# Designing an antibody Fv against a LAGLIDADG homing endonuclease

The target is a homing endonuclease LAGLIDADG domain-containing protein from unclassified Caudoviricetes, possibly a single domain of it.

Target sequence: MERVIKTVSFFLKCQGAKDFSINQRNNILYVSCSDKKDAIRELYDFIRFDYNPYHKNVLIPTLKNDFLLSIEVKQ

Starting Fv, with heavy and light chains each numbered sequentially: VH: QVQLQQSGAELMKPGASVKISCKSTGYSGEYSFVEWIKQRPGHGLEWIGEILPARGMANYNEKFKGKATFTADTSSNTAYMQLSSLTFEDSAVYYCARDNGDTDSAPMEYWGQGTSVTVSS VL: DIVMTQSPSSLSASLGGRVTITCKASQDIRGNLGWYQHRPGKGPRLLIHYANRLHPGIPSRFSGGGSGRDYSFNISNLEPEDIATYYCLQEYGTPTFGGGTKLEIK

Here is the predicted structure of the unmutated complex.
Amino acid sequence: MERVIKTVSFFLKCQGAKDFSINQRNNILYVSCSDKKDAIRELYDFIRFDYNPYHKNVLIPTLKNDFLLSIEVKQ
Amino acid sequence: QVQLQQSGAELMKPGASVKISCKSTGYSGEYSFVEWIKQRPGHGLEWIGEILPARGMANYNEKFKGKATFTADTSSNTAYMQLSSLTFEDSAVYYCARDNGDTDSAPMEYWGQGTSVTVSS
Amino acid sequence: DIVMTQSPSSLSASLGGRVTITCKASQDIRGNLGWYQHRPGKGPRLLIHYANRLHPGIPSRFSGGGSGRDYSFNISNLEPEDIATYYCLQEYGTPTFGGGTKLEIK
Repeated sequence: MERVIKTVSFFLKCQGAKDFSINQRNNILYVSCSDKKDAIRELYDFIRFDYNPYHKNVLIPTLKNDFLLSIEVKQ
Repeated sequence: QVQLQQSGAELMKPGASVKISCKSTGYSGEYSFVEWIKQRPGHGLEWIGEILPARGMANYNEKFKGKATFTADTSSNTAYMQLSSLTFEDSAVYYCARDNGDTDSAPMEYWGQGTSVTVSS
Repeated sequence: DIVMTQSPSSLSASLGGRVTITCKASQDIRGNLGWYQHRPGKGPRLLIHYANRLHPGIPSRFSGGGSGRDYSFNISNLEPEDIATYYCLQEYGTPTFGGGTKLEIK
């Protein structure tokens, strides 16, 4: 979980986001960002198309809205 | 076990540039971060920034933008930091650190031995 | 930047004894704190991550705790190899280190 949090934080910072939050509840991360347009959508695509295939598809991202993504970590 | 081997000590003049290497052995994961840390005598430790070698993406501490530049060669498992326009304040020991790339790995899990850079006239 | 105030800056203790080191953050860091050991001539070593999680391979005589802004680190049953400088590190924001605590064994 900590590595997934670091990767998400790193990606958002590289996109130029300065004010975002990552909140963990059990095996689910809730990622919110409203200060950079498209940052959440780009993170969703990064997880689906880059990160997840490399890591055996253990992540289940769900785009909640333009500003909120949930990421469930599966075994 | 992951081991990080850094390049040797450097004696430099003001205004020059230096490039420090950090080679990973015992692990070949592509989705792990390489962190760079500065330690000046009497000033503790400062985080310079990080690179994700698999994507060539880097994130810099604002204090070091324009000073430090990160690159990586994934084929040799080696990360690099270049320091430009050296001043006496750049005299320090520089560390690299990385995780093992697993989804549950801790950040800055493994550290190199340090590279001493001395800037003098 | 989040300022980490580490105390004490140095301490001396007896073999078999116990020491406590503290770090106070300038804002809530939500447990995003690690403890590192730095022995002379070697690179730092991770001891504890996420405030209280002992890193694999680290002896259980090392422990950590705290929350919010206030964090503590303990070493019990001190051994000669514990002579080192210890740092806290927060990663909630831009990573910043505490000032370090130099431990000597008398």

All structures and binding outcomes here are computational predictions, and none has been measured.

## Loops of the heavy and light chains

Does replacing heavy Met57 with Leu gain or lose affinity for the target, compared with the starting design as parent?

Result: It is predicted to lose affinity. This CDR-H2 replacement trades a flexible side chain for a branched one of similar size. Neither design settles into a reliable pose, so contacts cannot explain the loss. Met57 stays.

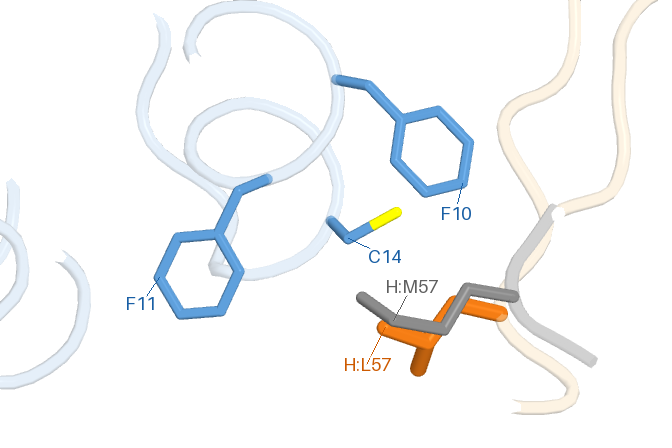
Heavy Met57 to Leu near target Phe10, Phe11 and Cys14, with the old side chain gray, the new one orange and target residues blue. Throughout, dashed lines are the polar contacts of just the one model drawn; the text goes by what most predictions agree on, which may be fewer bonds.

Will the target be bound less tightly after light Tyr50 to Arg?

Result: No, about equally tightly in the prediction. An aromatic ring in CDR-L2 gives way to a positive charge, but the binder's placement is uncertain with either residue. The parent keeps Tyr50.

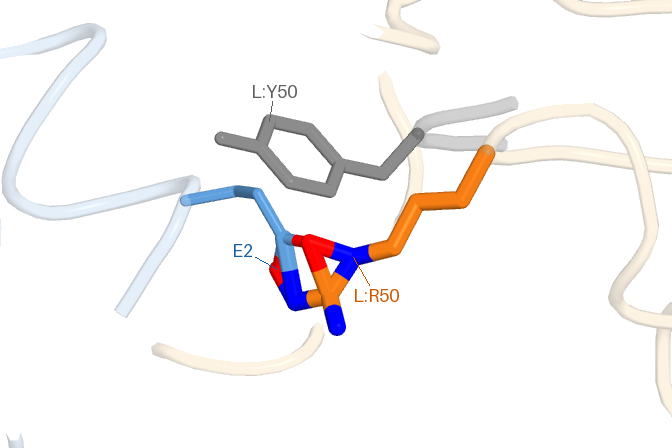
Light Tyr50 to Arg, shown with target Glu2.

Is heavy Asp99 to Gly bad news for binding?

Result: Yes, predicted binding suffers. Glycine removes a negative charge from CDR-H3 and allows the backbone more freedom. Either could matter, but there is no dependable model of the complex to tell them apart. Asp99 stays.

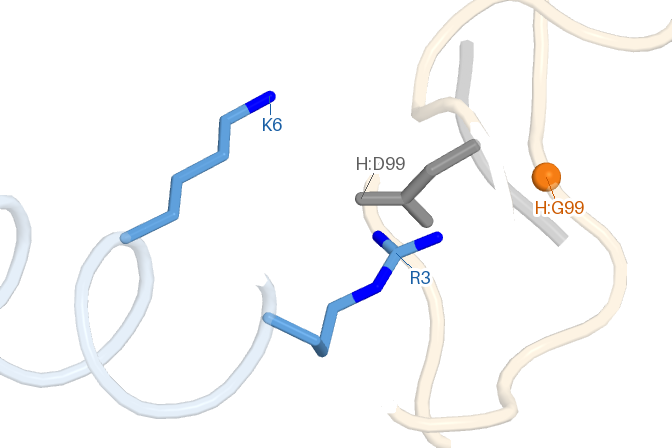
Heavy Asp99 to Gly, shown with target Arg3 and Lys6.

Does heavy Glu109 to Ala leave the Fv binding better or worse than the parent?

Result: Worse, by prediction. This replacement removes another acidic group from CDR-H3. Neither design docks convincingly, so the loss cannot be traced to a contact. Glu109 stays.

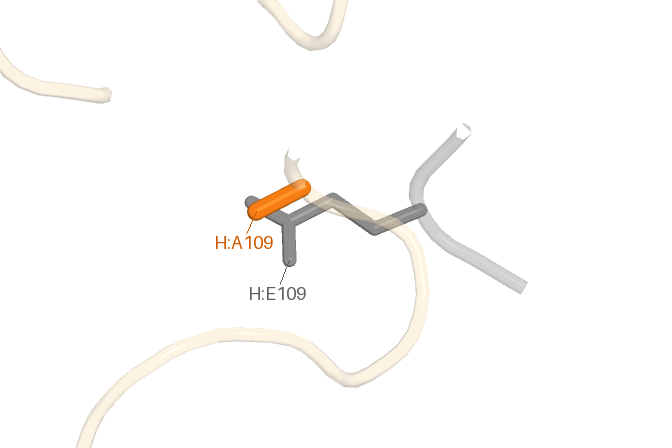
Heavy Glu109 to Ala, with no target residue close enough to be drawn.

Is heavy Asn59 to Asp a neutral change as far as binding goes?

Result: No, it is predicted to be beneficial. A well-defined pose now appears, in which Asp59 of CDR-H2 rests against target Phe10. Aspartate has nearly the shape of asparagine, so its charge is the likely cause. That charge may suit a target helix bearing Lys6 and Lys13, although Asp59 itself shows no salt bridge. This variant becomes the parent.

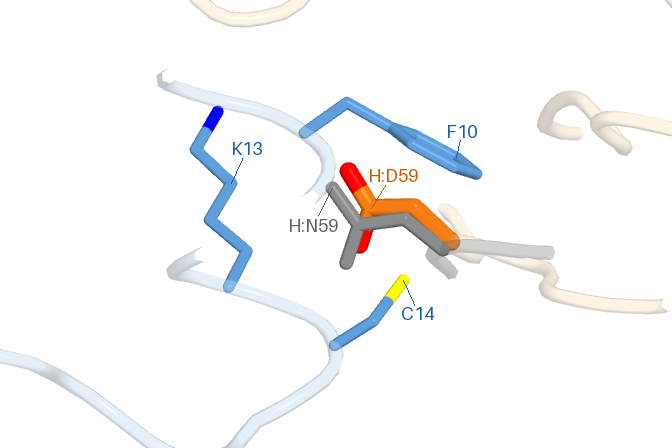
Heavy Asn59 to Asp, shown with target Phe10, Lys13 and Cys14.

## Heavy loops facing the target's helices

Is the heavy Tyr31 to Arg variant a stronger binder than the parent?

Result: No, it is predicted to be far weaker. In the parent, Tyr31 of CDR-H1 lies against target Phe46, Asp50, Tyr51 and Tyr54, and with arginine the pose becomes unreliable. Arginine might in principle pair with Asp50, but this mostly aromatic patch seems to prefer a broad ring to a charged, flexible chain. Tyr31 stays.

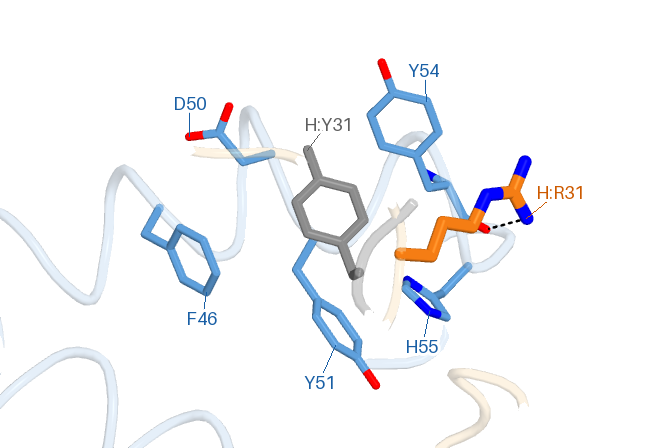
Heavy Tyr31 to Arg, shown with target Phe46, Asp50, Tyr51, Tyr54 and His55.

With heavy Asp59 now in place, does heavy Asp99 to Gly gain or lose affinity?

Result: It loses a great deal of predicted affinity. This time the parent offers an explanation, because Asp99 forms a salt bridge with target Arg3. Glycine cannot supply that partner charge, and the variant has no dependable pose. The same replacement has now fared poorly in both backgrounds, and Asp99 stays.

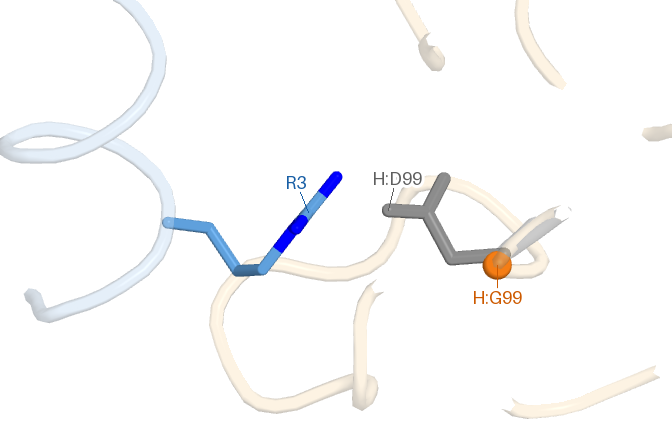
Heavy Asp99 to Gly, laid onto the parent's pose beside target Arg3.

Will the target be bound less tightly after heavy Met57 to Trp?

Result: Yes, much less tightly in the model. Met57 nestles against target Phe10, Phe11 and Cys14, whereas the tryptophan variant cannot be placed with confidence. Leucine also did worse in the starting design, so being hydrophobic is apparently not enough. The site may need a slender, unbranched chain that can bend to fit. Met57 stays.

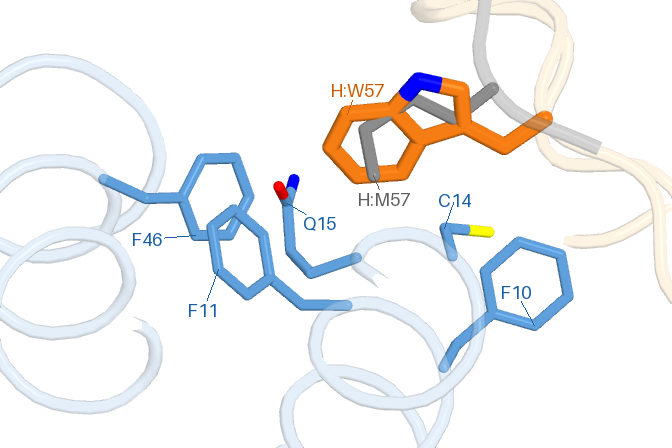
Heavy Met57 to Trp, shown with target Phe10, Phe11, Cys14, Gln15 and Phe46.

Is heavy Glu50 to Trp bad news for binding?

Result: Yes, predicted binding suffers badly. Glu50 in CDR-H2 both forms a salt bridge with target Lys6 and touches target Phe10. With tryptophan, no clear pose remains. A ring might seem a good neighbor for phenylalanine, but it gives up the charge pair and probably crowds the site. Glu50 stays.

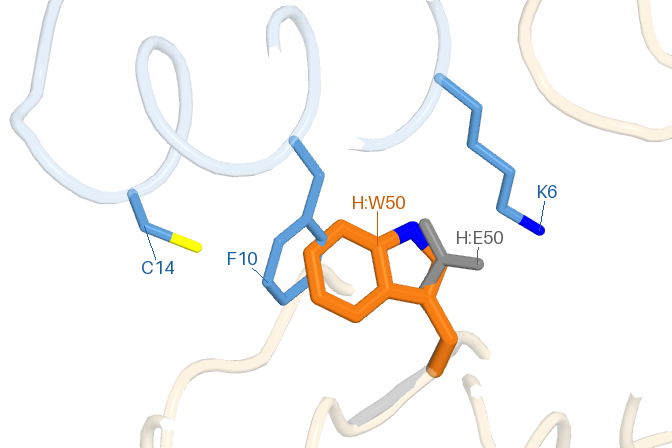
Heavy Glu50 to Trp, laid onto the parent's pose with target Lys6, Phe10 and Cys14.

Does heavy Asp99 to Thr leave the Fv binding better or worse than the parent?

Result: Far worse, according to the prediction. Threonine cannot reproduce the salt bridge to target Arg3, and the pose again becomes uncertain. Unlike glycine, it keeps a polar side chain and adds no backbone freedom. The missing negative charge is therefore the simplest explanation for both replacements. Asp99 stays.

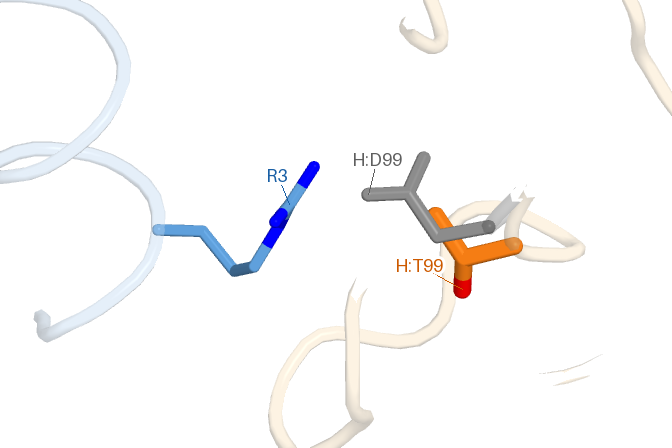
Heavy Asp99 to Thr, laid onto the parent's pose beside target Arg3.

## Heavy CDR-H1 and CDR-H2

Is heavy Tyr31 to Trp a neutral change for binding?

Result: No, it is computed to be beneficial. Tryptophan keeps the contacts with target Phe46, Asp50 and Tyr51, while target Tyr54 is now met by heavy Thr103 instead. Heavy Arg55 loses touch with target Phe46, and the backbone of heavy Gly101 loses a hydrogen bond to target His55.

The contacts alone show no obvious net gain, but the larger ring plausibly covers the aromatic patch more fully. This variant becomes the parent.

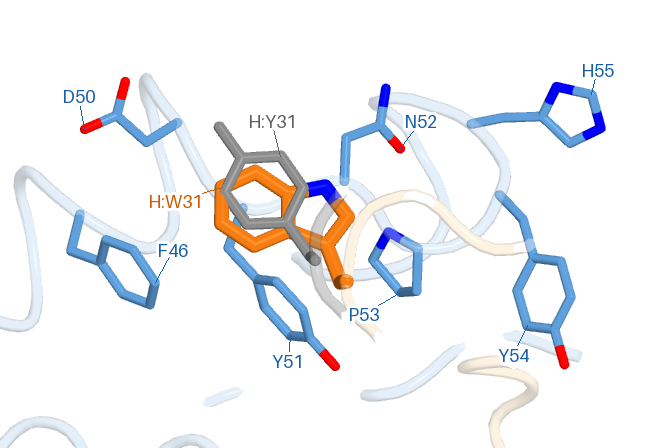
Heavy Tyr31 to Trp, shown with target Phe46 and the stretch from Asp50 to His55.

Is the heavy Leu52 to Glu variant a stronger binder than the parent?

Result: No, it is expected to be far weaker. Leu52 in CDR-H2 sits against target Phe10, and the glutamate variant has no trustworthy pose. Burying a carboxylate against a ring without a partner charge is probably costly. Acids that suit other positions around Phe10 evidently cannot go just anywhere. Leu52 stays.

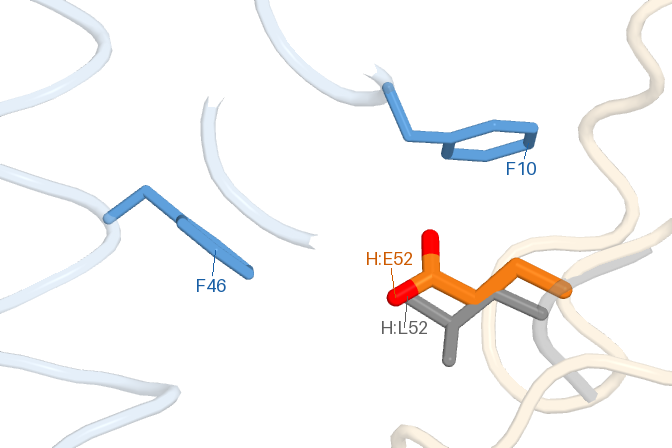
Heavy Leu52 to Glu, shown with target Phe10 and Phe46.

Does heavy Trp31 to Leu gain or lose affinity compared with the parent?

Result: It loses predicted affinity. Leucine keeps target Tyr51, reaches Tyr54 and hydrogen bonds through its backbone to Arg3, but gives up Phe46 and Asp50. Elsewhere, heavy Phe33 gains contact with target Arg3, and heavy Thr103 leaves target Tyr54.

A smaller hydrophobic residue thus preserves a pose, as arginine did not, but seems unable to span the patch as tyrosine and tryptophan do. Trp31 stays.

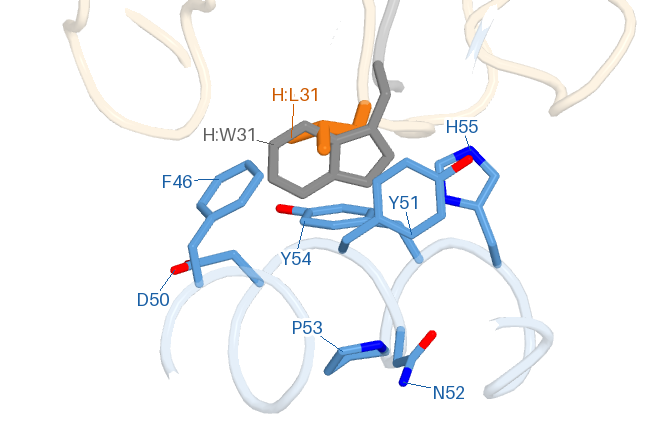
Heavy Trp31 to Leu, shown with target Phe46 and the stretch from Asp50 to His55.

## Heavy CDR-H3 and the edge of CDR-H2

Will the target be bound less tightly after heavy Pro107 to Ala?

Result: No, it is predicted to be bound far more tightly. Neither residue makes a lasting contact with the target, but the rest of CDR-H3 shifts. The backbone of heavy Thr103 takes over from that of heavy Asp102 in hydrogen bonding to target Arg3, and Thr103 leaves target Tyr54. Heavy Asp104 now lies against target Met1 and hydrogen bonds to its backbone.

Removing proline's backbone constraint probably lets the loop fit around the target's N-terminal end. This variant becomes the parent.

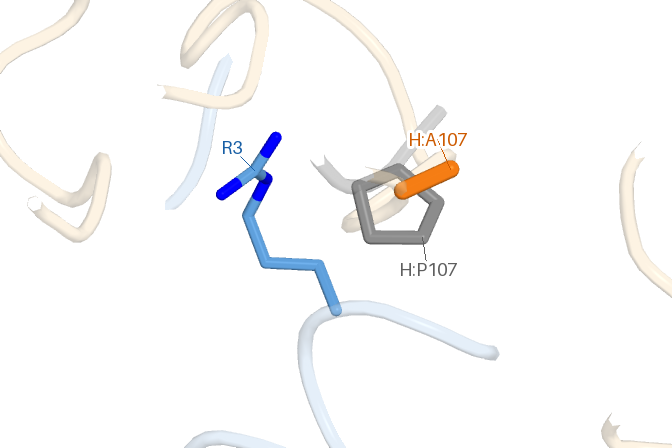
Heavy Pro107 to Ala, shown with target Arg3.

Is heavy Arg55 to Leu bad news for binding?

Result: No, the prediction is roughly neutral. Arg55 in CDR-H2 touches target Asp50 and forms a salt bridge with it, whereas leucine leans on target Phe46. Heavy Met57 also loses target Phe11, and light Tyr50 loses target Glu2. The new hydrophobic contact may offset these losses, or the salt bridge may contribute little. The parent keeps Arg55.

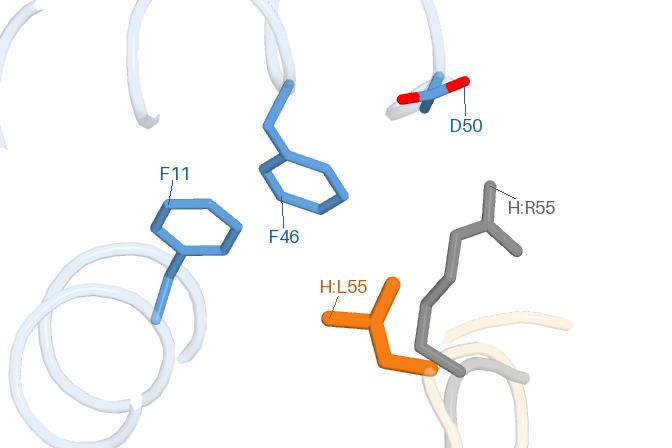
Heavy Arg55 to Leu, shown with target Phe11, Phe46 and Asp50.

## The complete interface

The best design carries three heavy-chain replacements: Asn59 to Asp, Tyr31 to Trp and Pro107 to Ala. It has a confidently modelled interface and is predicted to bind far better than the starting Fv.

Final sequence: VH: QVQLQQSGAELMKPGASVKISCKSTGYSGEWSFVEWIKQRPGHGLEWIGEILPARGMADYNEKFKGKATFTADTSSNTAYMQLSSLTFEDSAVYYCARDNGDTDSAAMEYWGQGTSVTVSS VL: DIVMTQSPSSLSASLGGRVTITCKASQDIRGNLGWYQHRPGKGPRLLIHYANRLHPGIPSRFSGGGSGRDYSFNISNLEPEDIATYYCLQEYGTPTFGGGTKLEIK

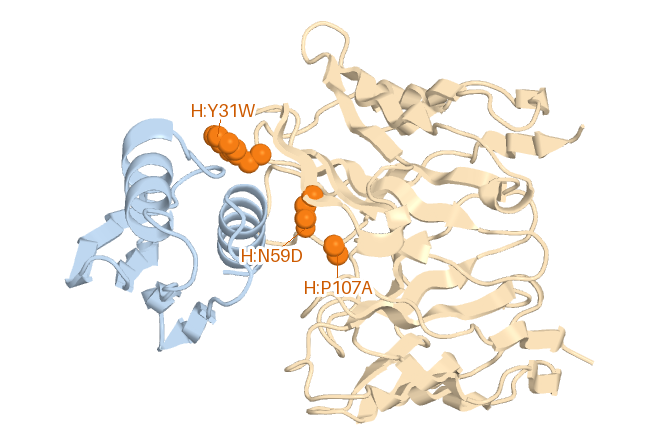
The whole final complex, with the target pale blue, the binder pale orange and side chains that differ from the start as orange spheres.

## What this target wants from a binder

The predictions favor acidic partners for the basic residues of the target's N-terminal helix. Heavy Asp99 pairs with Arg3, and heavy Glu50 pairs with Lys6, as does the untested heavy Glu35. Aspartate is also preferred to asparagine at heavy 59, beside target Phe10 and Lys13.

The hydrophobic surfaces call for side chains of matching shape. The models favor heavy Leu52 against target Phe10 and a flexible heavy Met57 across Phe10, Phe11 and Cys14. At heavy 31 they favor a large aromatic, with tryptophan the best tried, against target Phe46, Asp50 and Tyr51.

They also favor alanine over proline at heavy 107, apparently so that CDR-H3 can hydrogen bond to target Met1, Glu2 and Arg3. Heavy 55 looks more tolerant, as does light 50, although the latter was tested only before a pose emerged.

The predictions argue against removing the acid at heavy 50, 99 or, on thinner evidence, 109. They likewise disfavor an acid at heavy 52, a branched or bulky residue at heavy 57, and a positive or smaller side chain at heavy 31.